Reworking a minibinder against a Vibrio helix-turn-helix protein

The starting design is a 71-residue minibinder that rests mainly by its second helix against the target, a helix-turn-helix domain protein from Vibrio.

Target sequence: MKTNEHEQQSEPLYISDEQIRDLLDISQPTLWRLTKNGGLPESISGMRGKRPYAKFKAWAIERGMMTATQFLRL

Starting design: DIASIINTIKKIIKSIIKPYLRARRALLGGGGPLSPEEEEKIEEEIQDIADELALEARKIIIKPVEALLAQ

Co-folded model of the target and the binder:
């Protein structure tokens, strides 16, 4: 398990569709439905398959799909 | 852990809905054997339903399970 034990601040700027699918254990069509109807932050303009990490984190916690502790373990 | 619990729930969901979806499509298609294309669409539908139900289950269980594990 990778941890950010010695970090001043090091959250990624981006998270990929693949990373989200692995975290939530869902398919790409489900990811798209979450984007359309579930409020999942959209891909960044000009960056296919990349989404803002901070917005994804906030969304996942707000919706009860992940906890802040789970993000610390990434 | 939560991922293992969710994976188990998803497997159970798939086992329950698969015979229902197969029967429904066979009846709507006149009762004959399902084509390979119909089988593929059934598998896609199974995955979609299981994903959605597992996400709902995740919302329900994540805080209680984390609280128990923290003890």
């Amino acid at each position: 398990m990778k941890t950010n034990e010695h970090e001043q601040q090091s959250e990624p700027l981006y998270i990929s569709d693949e990373q989200i699918r692995d975290l939530l254990d869902i398919s790409q069509p489900t990811l798209w439905r979450l984007t359309k109807n579930g409020g999942l932050p959209e891909s960044i303009s000009g960056m296919r398959g990349k989404r803002p990490y901070a917005k994804f984190k906030a969304w996942a916690i707000e919706r009860g799909m992940m906890t802040a502790t789970q993000f610390l373990r990434l | 852990d939560i991922a293992s619990i969710i994976n188990t729930i998803k497997k159970i969901i798939k086992s329950i809905i698969k015979p229902y979806l197969r029967a429904r499509r066979a009846l709507l298609g006149g009762g004959g054997p399902l084509s390979p294309e119909e089988e593929e669409k059934i598998e896609e539908e199974i995955q979609d339903i299981a994903d959605e139900l597992a996400l709902e289950a995740r919302k329900i269980i994540i805080k209680p399970v984390e609280a128990l594990l923290a003890q």

Along that helix, binder Asp48 and Glu52 form salt bridges with target Arg33, and binder Asp51 hydrogen-bonds to target Ser27 and Thr30. The binder's Leu55, Arg58, Lys59, Ile62 and Glu66 then lie across a largely nonpolar surface around target Met65. From the first helix, binder Lys10 reaches target Asp25.

All structures and binding outcomes here come from computing and evaluating modelled interfaces, not from measurement. Each candidate makes replacements in the baseline, the best binder so far.

1. Does Ile2Leu/Lys10Ile/Lys59Thr at least match the baseline, where Ile2 grazes target Gln70, Lys10 makes a salt bridge and a hydrogen bond to target Asp25, and Lys59 rests on target Met65? No, it is predicted to fall far short. No reliable bound arrangement emerges. Isoleucine cannot supply lysine's charge, which may matter, but the three replacements cannot be judged separately.

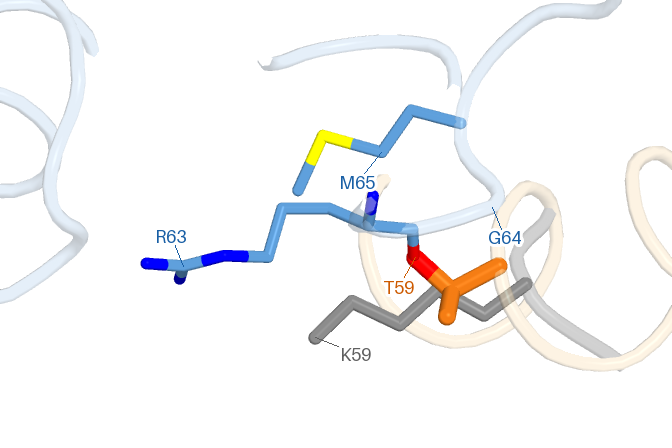
Lys59Thr is overlaid on the baseline pose near target Arg63, Gly64 and Met65, with the old side chain gray, the new one orange and target residues blue. Only one of the repeated predictions is pictured each time, with dashes for its possible hydrogen bonds; a bond that most other predictions lack is treated as absent in the text.

2. Does Ile62Val, which shortens a side chain lying against target Met66 and Thr67, strengthen the binder's hold? Yes, predicted binding is stronger, and this becomes the baseline. Val62 sits against target Met65 and Met66. Valine is still branched and nonpolar but has one carbon fewer, which may fit better beside the methionines.

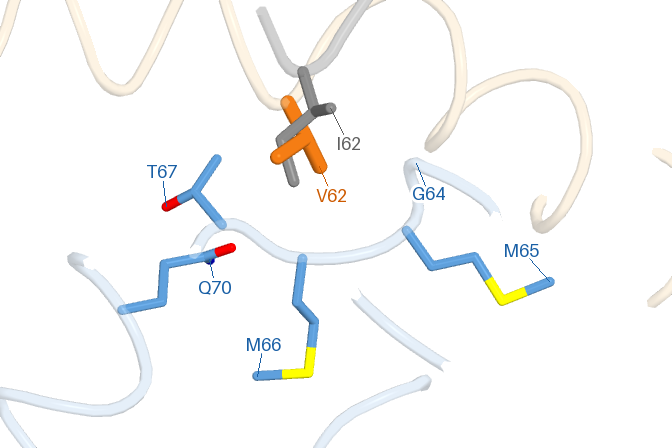
Ile62Val is shown with the target stretch from Gly64 to Thr67 and with Gln70.

3. Which way does binding move with Arg58Val, given that Arg58 hydrogen-bonds to the target backbone at Leu23 and Leu24 and leans on target Leu24 and Met65? Sharply downward in the prediction, with no dependable placement on the target. Arginine offers a long stem for packing and a tip that donates hydrogen bonds, and valine probably fails for lack of both.

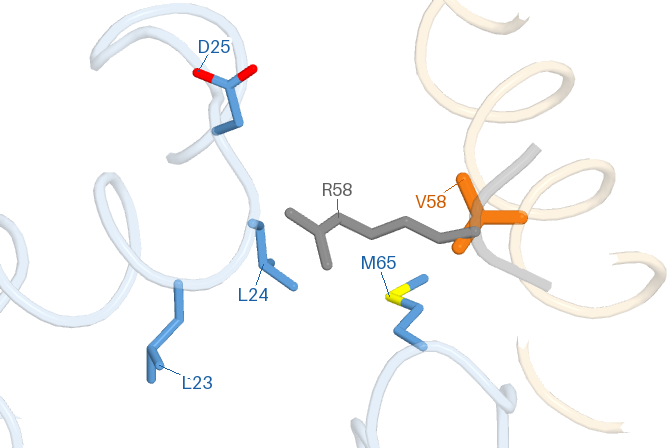
Arg58Val appears beside target Leu23, Leu24, Asp25 and Met65.

4. Is Ile2Arg/Lys10Arg/Asp48Gly as good as the baseline, in which Ile2 brushes target Gln70, Lys10 hydrogen-bonds to the backbone of target Asp25, and Asp48 pairs with target Arg33? No, its computed binding is far worse, and its position on the target is uncertain. Glycine removes a salt bridge partner and tends to loosen helices, though either new arginine could also contribute.

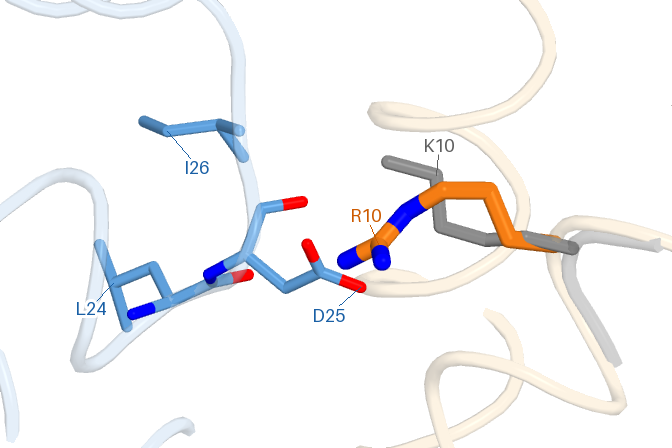
Lys10Arg is overlaid on the baseline pose beside target Leu24, Asp25 and Ile26.

5. Does Lys59Ile, at a position resting on target Met65, tighten the grip? No, predicted binding becomes much weaker, and no trustworthy complex results. A nonpolar residue beside methionine looks reasonable, and the contacts do not explain the loss. One possibility is that isoleucine's branched shape fits poorly here.

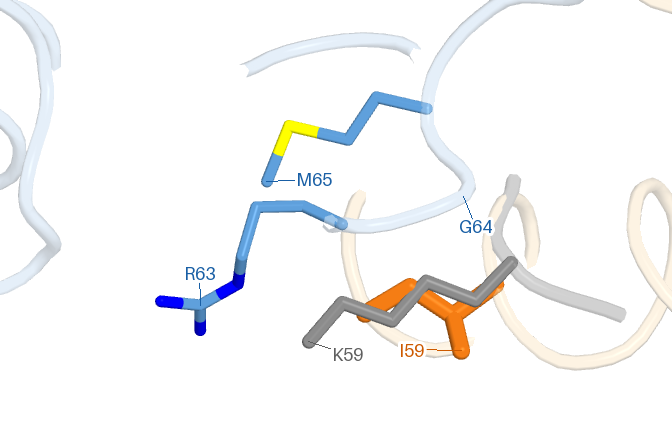
Lys59Ile is shown next to target Arg63, Gly64 and Met65.

6. Where does Leu55Tyr/Lys59Arg/Glu66Ala take binding? In the baseline, Leu55 nestles among target Leu24, Ile26, Leu34 and Met65, Lys59 touches that same methionine, and Glu66 meets target Thr67 and Gln70 while pairing with target Arg73. Modelled binding deteriorates greatly, leaving no clear docking arrangement. Tyrosine may be too large for leucine's place, and alanine gives up a charge, but neither effect is isolated.

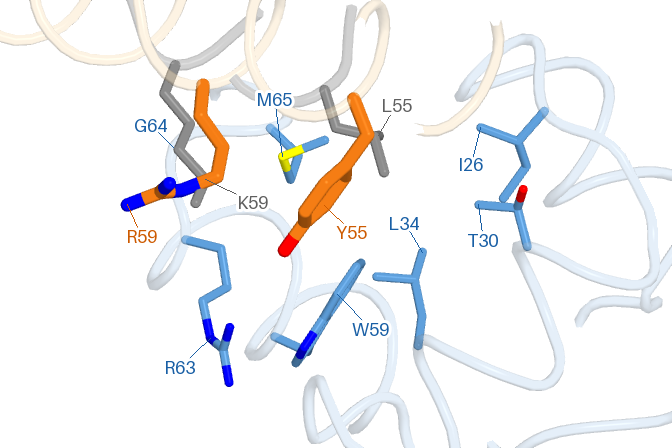
Leu55Tyr/Lys59Arg is drawn among target residues including Ile26, Leu34, Trp59 and Met65.

7. Can Asp48Pro keep up with the baseline, whose Asp48 lies against target Arg33 and forms a salt bridge with it? No, it is predicted to fall short. Pro48 only skims target Thr30. The likely costs are the lost polar contact with the arginine and proline's tendency to disturb a helix.

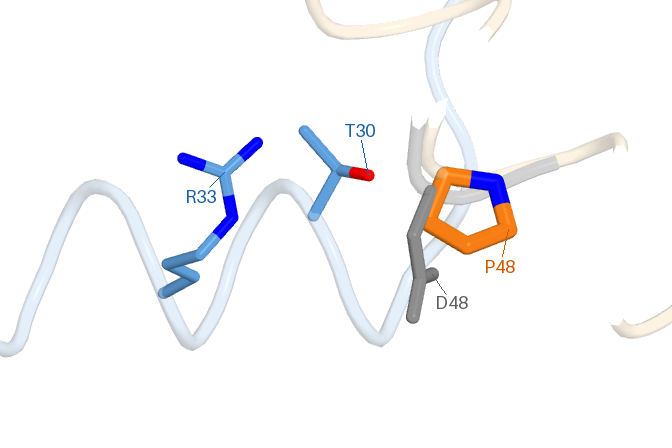
Asp48Pro appears with target Thr30 and Arg33.

8. Does Asp51Leu/Glu52Met/Glu66Ser make the binder hold more firmly? Beforehand, Asp51 touches target Ile26 and hydrogen-bonds to target Ser27 and Thr30, while Glu52 and Glu66 pair with target Arg33 and Arg73, respectively. No, binding is expected to be far weaker, and the binder cannot be placed with confidence. Removing three acidic groups that all have polar partners plausibly costs too much.

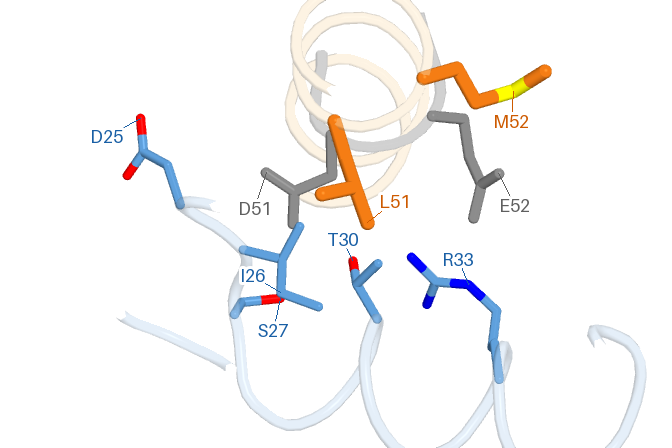
Asp51Leu/Glu52Met is overlaid on the baseline pose near target Ile26, Ser27, Thr30 and Arg33.

9. In which direction does Asp51Glu shift binding, as it lengthens the side chain bonded to target Ser27 and Thr30? Steeply downward, according to the prediction. Glu51 keeps those hydrogen bonds, so their loss is not the explanation. Contacts change farther along the helix, where binder Lys59 comes near the likewise positive target Arg63. The extra length may nudge the helix into a poorer position.

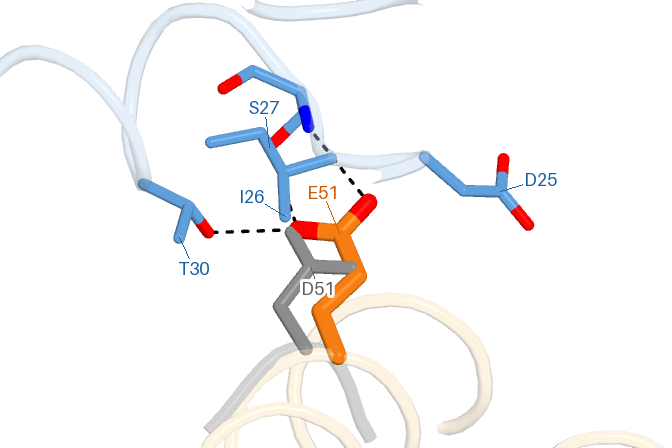
Asp51Glu is shown with target Asp25, Ile26, Ser27 and Thr30.

10. Does Leu55Trp/Lys59Tyr/Glu66Ser clear the bar set by the baseline, where Leu55 fills the target's nonpolar patch, Lys59 lies on target Met65, and Glu66 contacts target Thr67, Gln70 and Arg73? No, it misses by a wide predicted margin and yields no convincing complex. Two bulky rings may crowd the methionine, although the serine could share the blame.

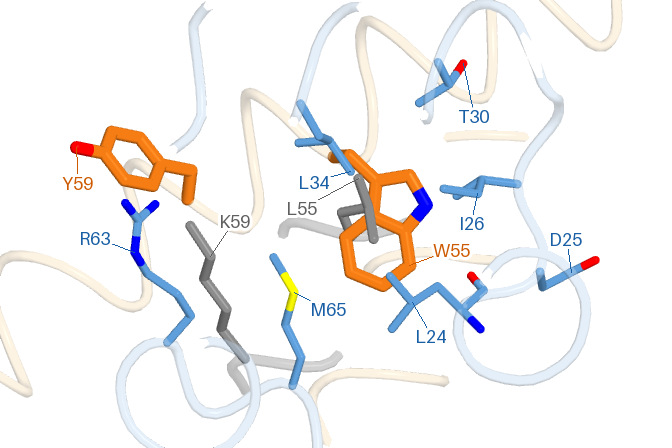
Leu55Trp/Lys59Tyr is drawn among target residues including Leu24, Ile26, Leu34 and Met65.

11. Does Asn7Arg, at a first-helix position in faint contact with target Asp25, strengthen binding? Yes, the predicted hold improves, and Arg7 is carried forward. It too makes only a glancing contact with the aspartate, so no new bond accounts for the gain. Longer-range attraction between opposite charges is a reasonable guess.

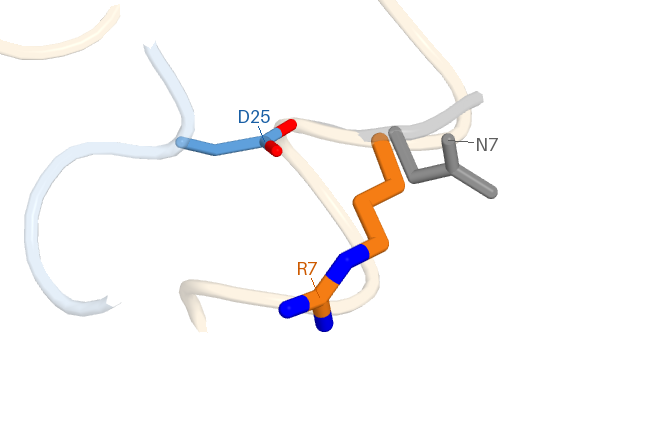
Asn7Arg appears beside target Asp25.

12. How does binding respond to Ala3Leu, where the alanine has no consistent contact with the target? It moves upward in the prediction, and the replacement joins the baseline. Leu3 lies against target Asp25, which now forms a salt bridge with binder Arg7. Binder Arg58 gains a hydrogen bond to the backbone of target Met65, and binder Glu66 regains its pairing with target Arg73. The larger side chain may help seat the whole binder.

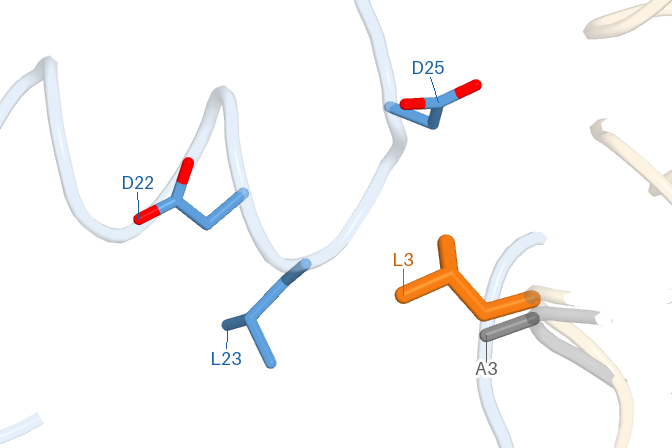
Ala3Leu is shown near target Asp22, Leu23 and Asp25.

13. Does Glu40Gln/Gln47Glu/Glu52Asp measure up to a baseline in which Glu40 has no regular target partner, Gln47 grazes target Ser27, and Glu52 pairs with target Arg33? Yes, it is predicted to surpass it, and all three replacements are kept. The contacts stay much the same, with Asp52 preserving the salt bridge. A better placement of negative charge is possible, but the source of the gain is unclear.

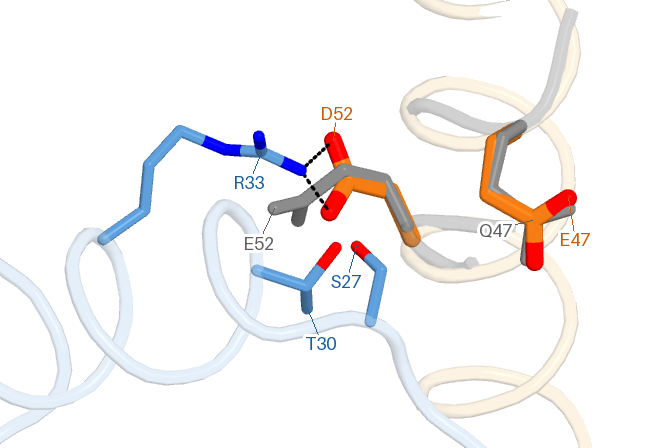
Gln47Glu/Glu52Asp appears with target Ser27, Thr30 and Arg33.

14. Does Asp48Ser/Ile49Val/Lys59Pro improve the hold, when Asp48 pairs with target Arg33, Ile49 lacks a stable contact, and Lys59 now only brushes target Arg63, Gly64 and Met65? No, predicted binding stays roughly where it was, and the baseline stands. Ser48 hydrogen-bonds to target Arg33, and Pro59 rests on target Gly64 and Met65. Binder Leu55 and Val62 lose that methionine, while binder Glu66 trades target Gln70 for Thr69 and a hydrogen bond to Thr67. Gains and losses may cancel.

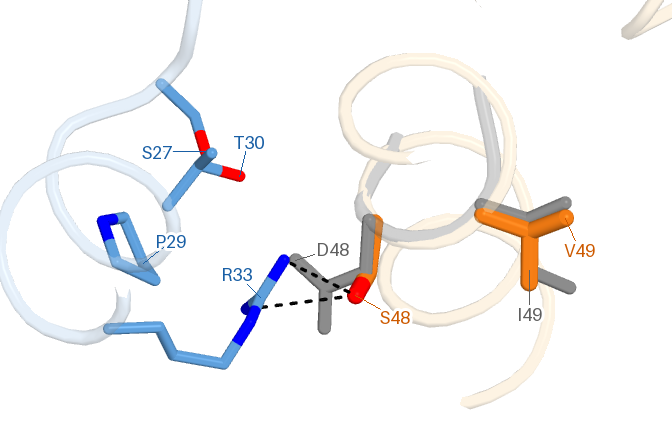
Asp48Ser/Ile49Val is drawn near target Ser27, Pro29, Thr30 and Arg33.

15. Which way does Lys10Tyr send binding, given that Lys10 engages both the side chain and the backbone of target Asp25? Far downward, as modelled. Tyr10 scarcely reaches the aspartate, and binder Leu3 and Arg7 leave it for target Gln70 and Asp22, respectively. Binder Arg58 also loses its hydrogen bond to target Leu24. This suggests that the lysine keeps the first helix aligned on the target loop.

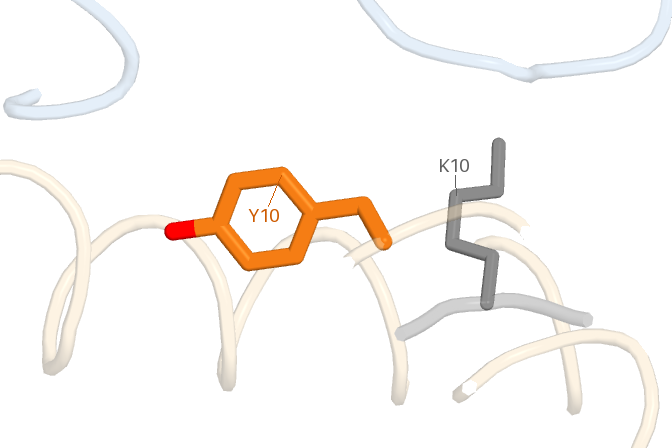
Lys10Tyr is shown with the baseline binder overlaid on the candidate's pose.

16. Is Ser15Pro/Arg25Ile/Lys59Pro at least the equal of the baseline, where Ser15 and Arg25 make no lasting target contact and Lys59 skims target Arg63, Gly64 and Met65? No, it is computed to be far worse. Positions 15 and 25 still lack partners, while Pro59 and binder Val62 meet target Gly64. Since Pro59 is tolerated in candidate 14, suspicion falls on the other replacements, particularly a proline that could bend the first helix.

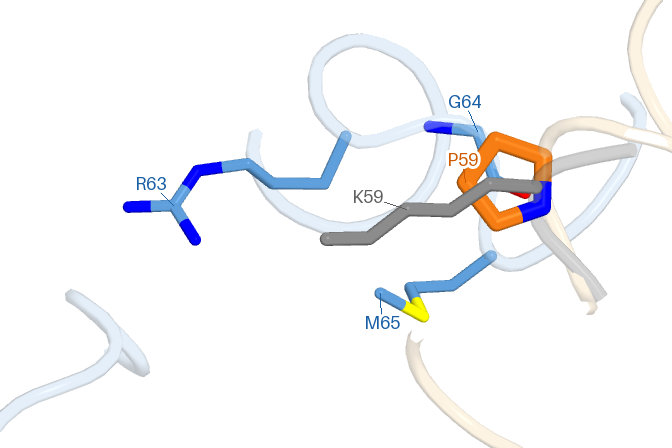
Lys59Pro appears beside target Arg63, Gly64 and Met65.

17. Does Asp48Ser alone, replacing a salt bridge partner of target Arg33, strengthen the interaction? No, expected binding is about the same, so Asp48 stays. Ser48 hydrogen-bonds to the arginine, which apparently compensates. Set beside Asp48Pro, this suggests that the position can spare its charge if a polar contact and a regular helix remain.

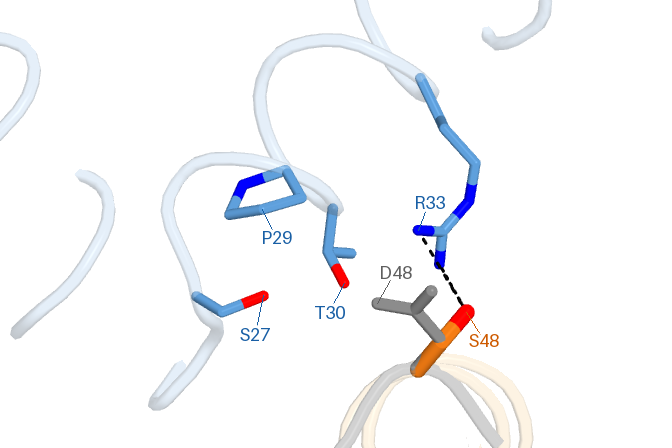
Asp48Ser is shown with target Ser27, Pro29, Thr30 and Arg33.

18. What direction does binding take with Ile2Val/Glu38Asp/Ile46Val, when Ile2 lightly touches target Gln70 and the other two have no persistent target contact? Upward: predicted binding improves, and this becomes the baseline. The shorter side chains gain no contacts themselves. Elsewhere, binder Asp48 adds a hydrogen bond from its backbone to target Arg33, and binder Lys59 settles back on target Met65. A subtle adjustment of the helices may be responsible, with no single replacement earning the credit.

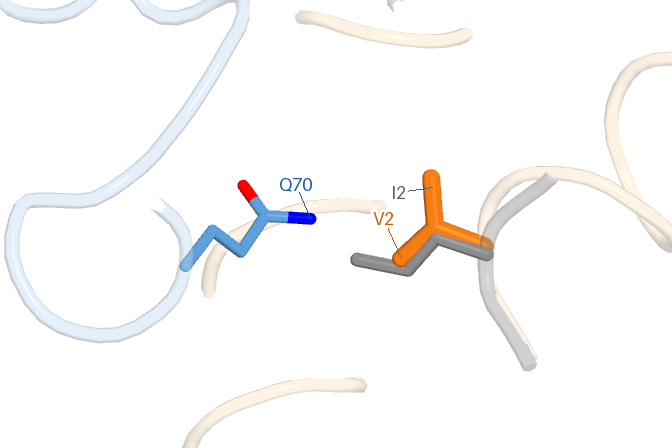
Ile2Val appears next to target Gln70.

The best design overall is candidate 18, which carries Ile2Val/Ala3Leu/Asn7Arg/Glu38Asp/Glu40Gln/Ile46Val/Gln47Glu/Glu52Asp/Ile62Val. It is predicted to bind far better than the starting design, and its interface is modelled with confidence.

Final design: DVLSIIRTIKKIIKSIIKPYLRARRALLGGGGPLSPEDEQKIEEEVEDIADDLALEARKIIVKPVEALLAQ

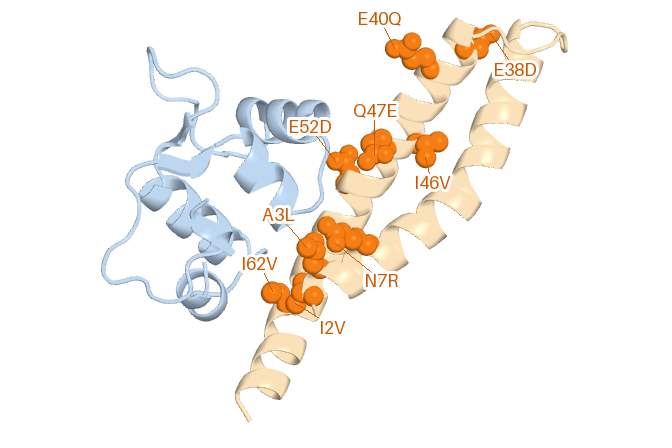
The whole final complex has the target in pale blue, the binder in pale orange, and side chains that differ from the start as orange spheres.

What does this target want from a binder? On the first helix, the predictions favor surrounding target Asp25 with positive side chains at binder positions 7 and 10 and a leucine at 3. On the second, they favor aspartate at 51 for target Ser27 and Thr30, where even glutamate fares much worse. Target Arg33 is well served by an acidic residue at binder position 52 and either aspartate or serine at 48.

Around target Met65, the predictions favor modest nonpolar side chains, the binder's Leu55 and Val62, together with Arg58, which both packs and reaches the target backbone. Binder Lys59 and Glu66 are reasonable to keep, although proline is tolerated at 59 in one combination and position 66 is never changed alone.

The replacements to avoid on their own predicted showing are tyrosine at binder position 10, proline at 48, glutamate at 51, valine at 58 and isoleucine at 59. With less certainty, because they come only in combinations, the predictions also argue against aromatic rings at 55, a proline at 15, and stripping several acidic contacts at once.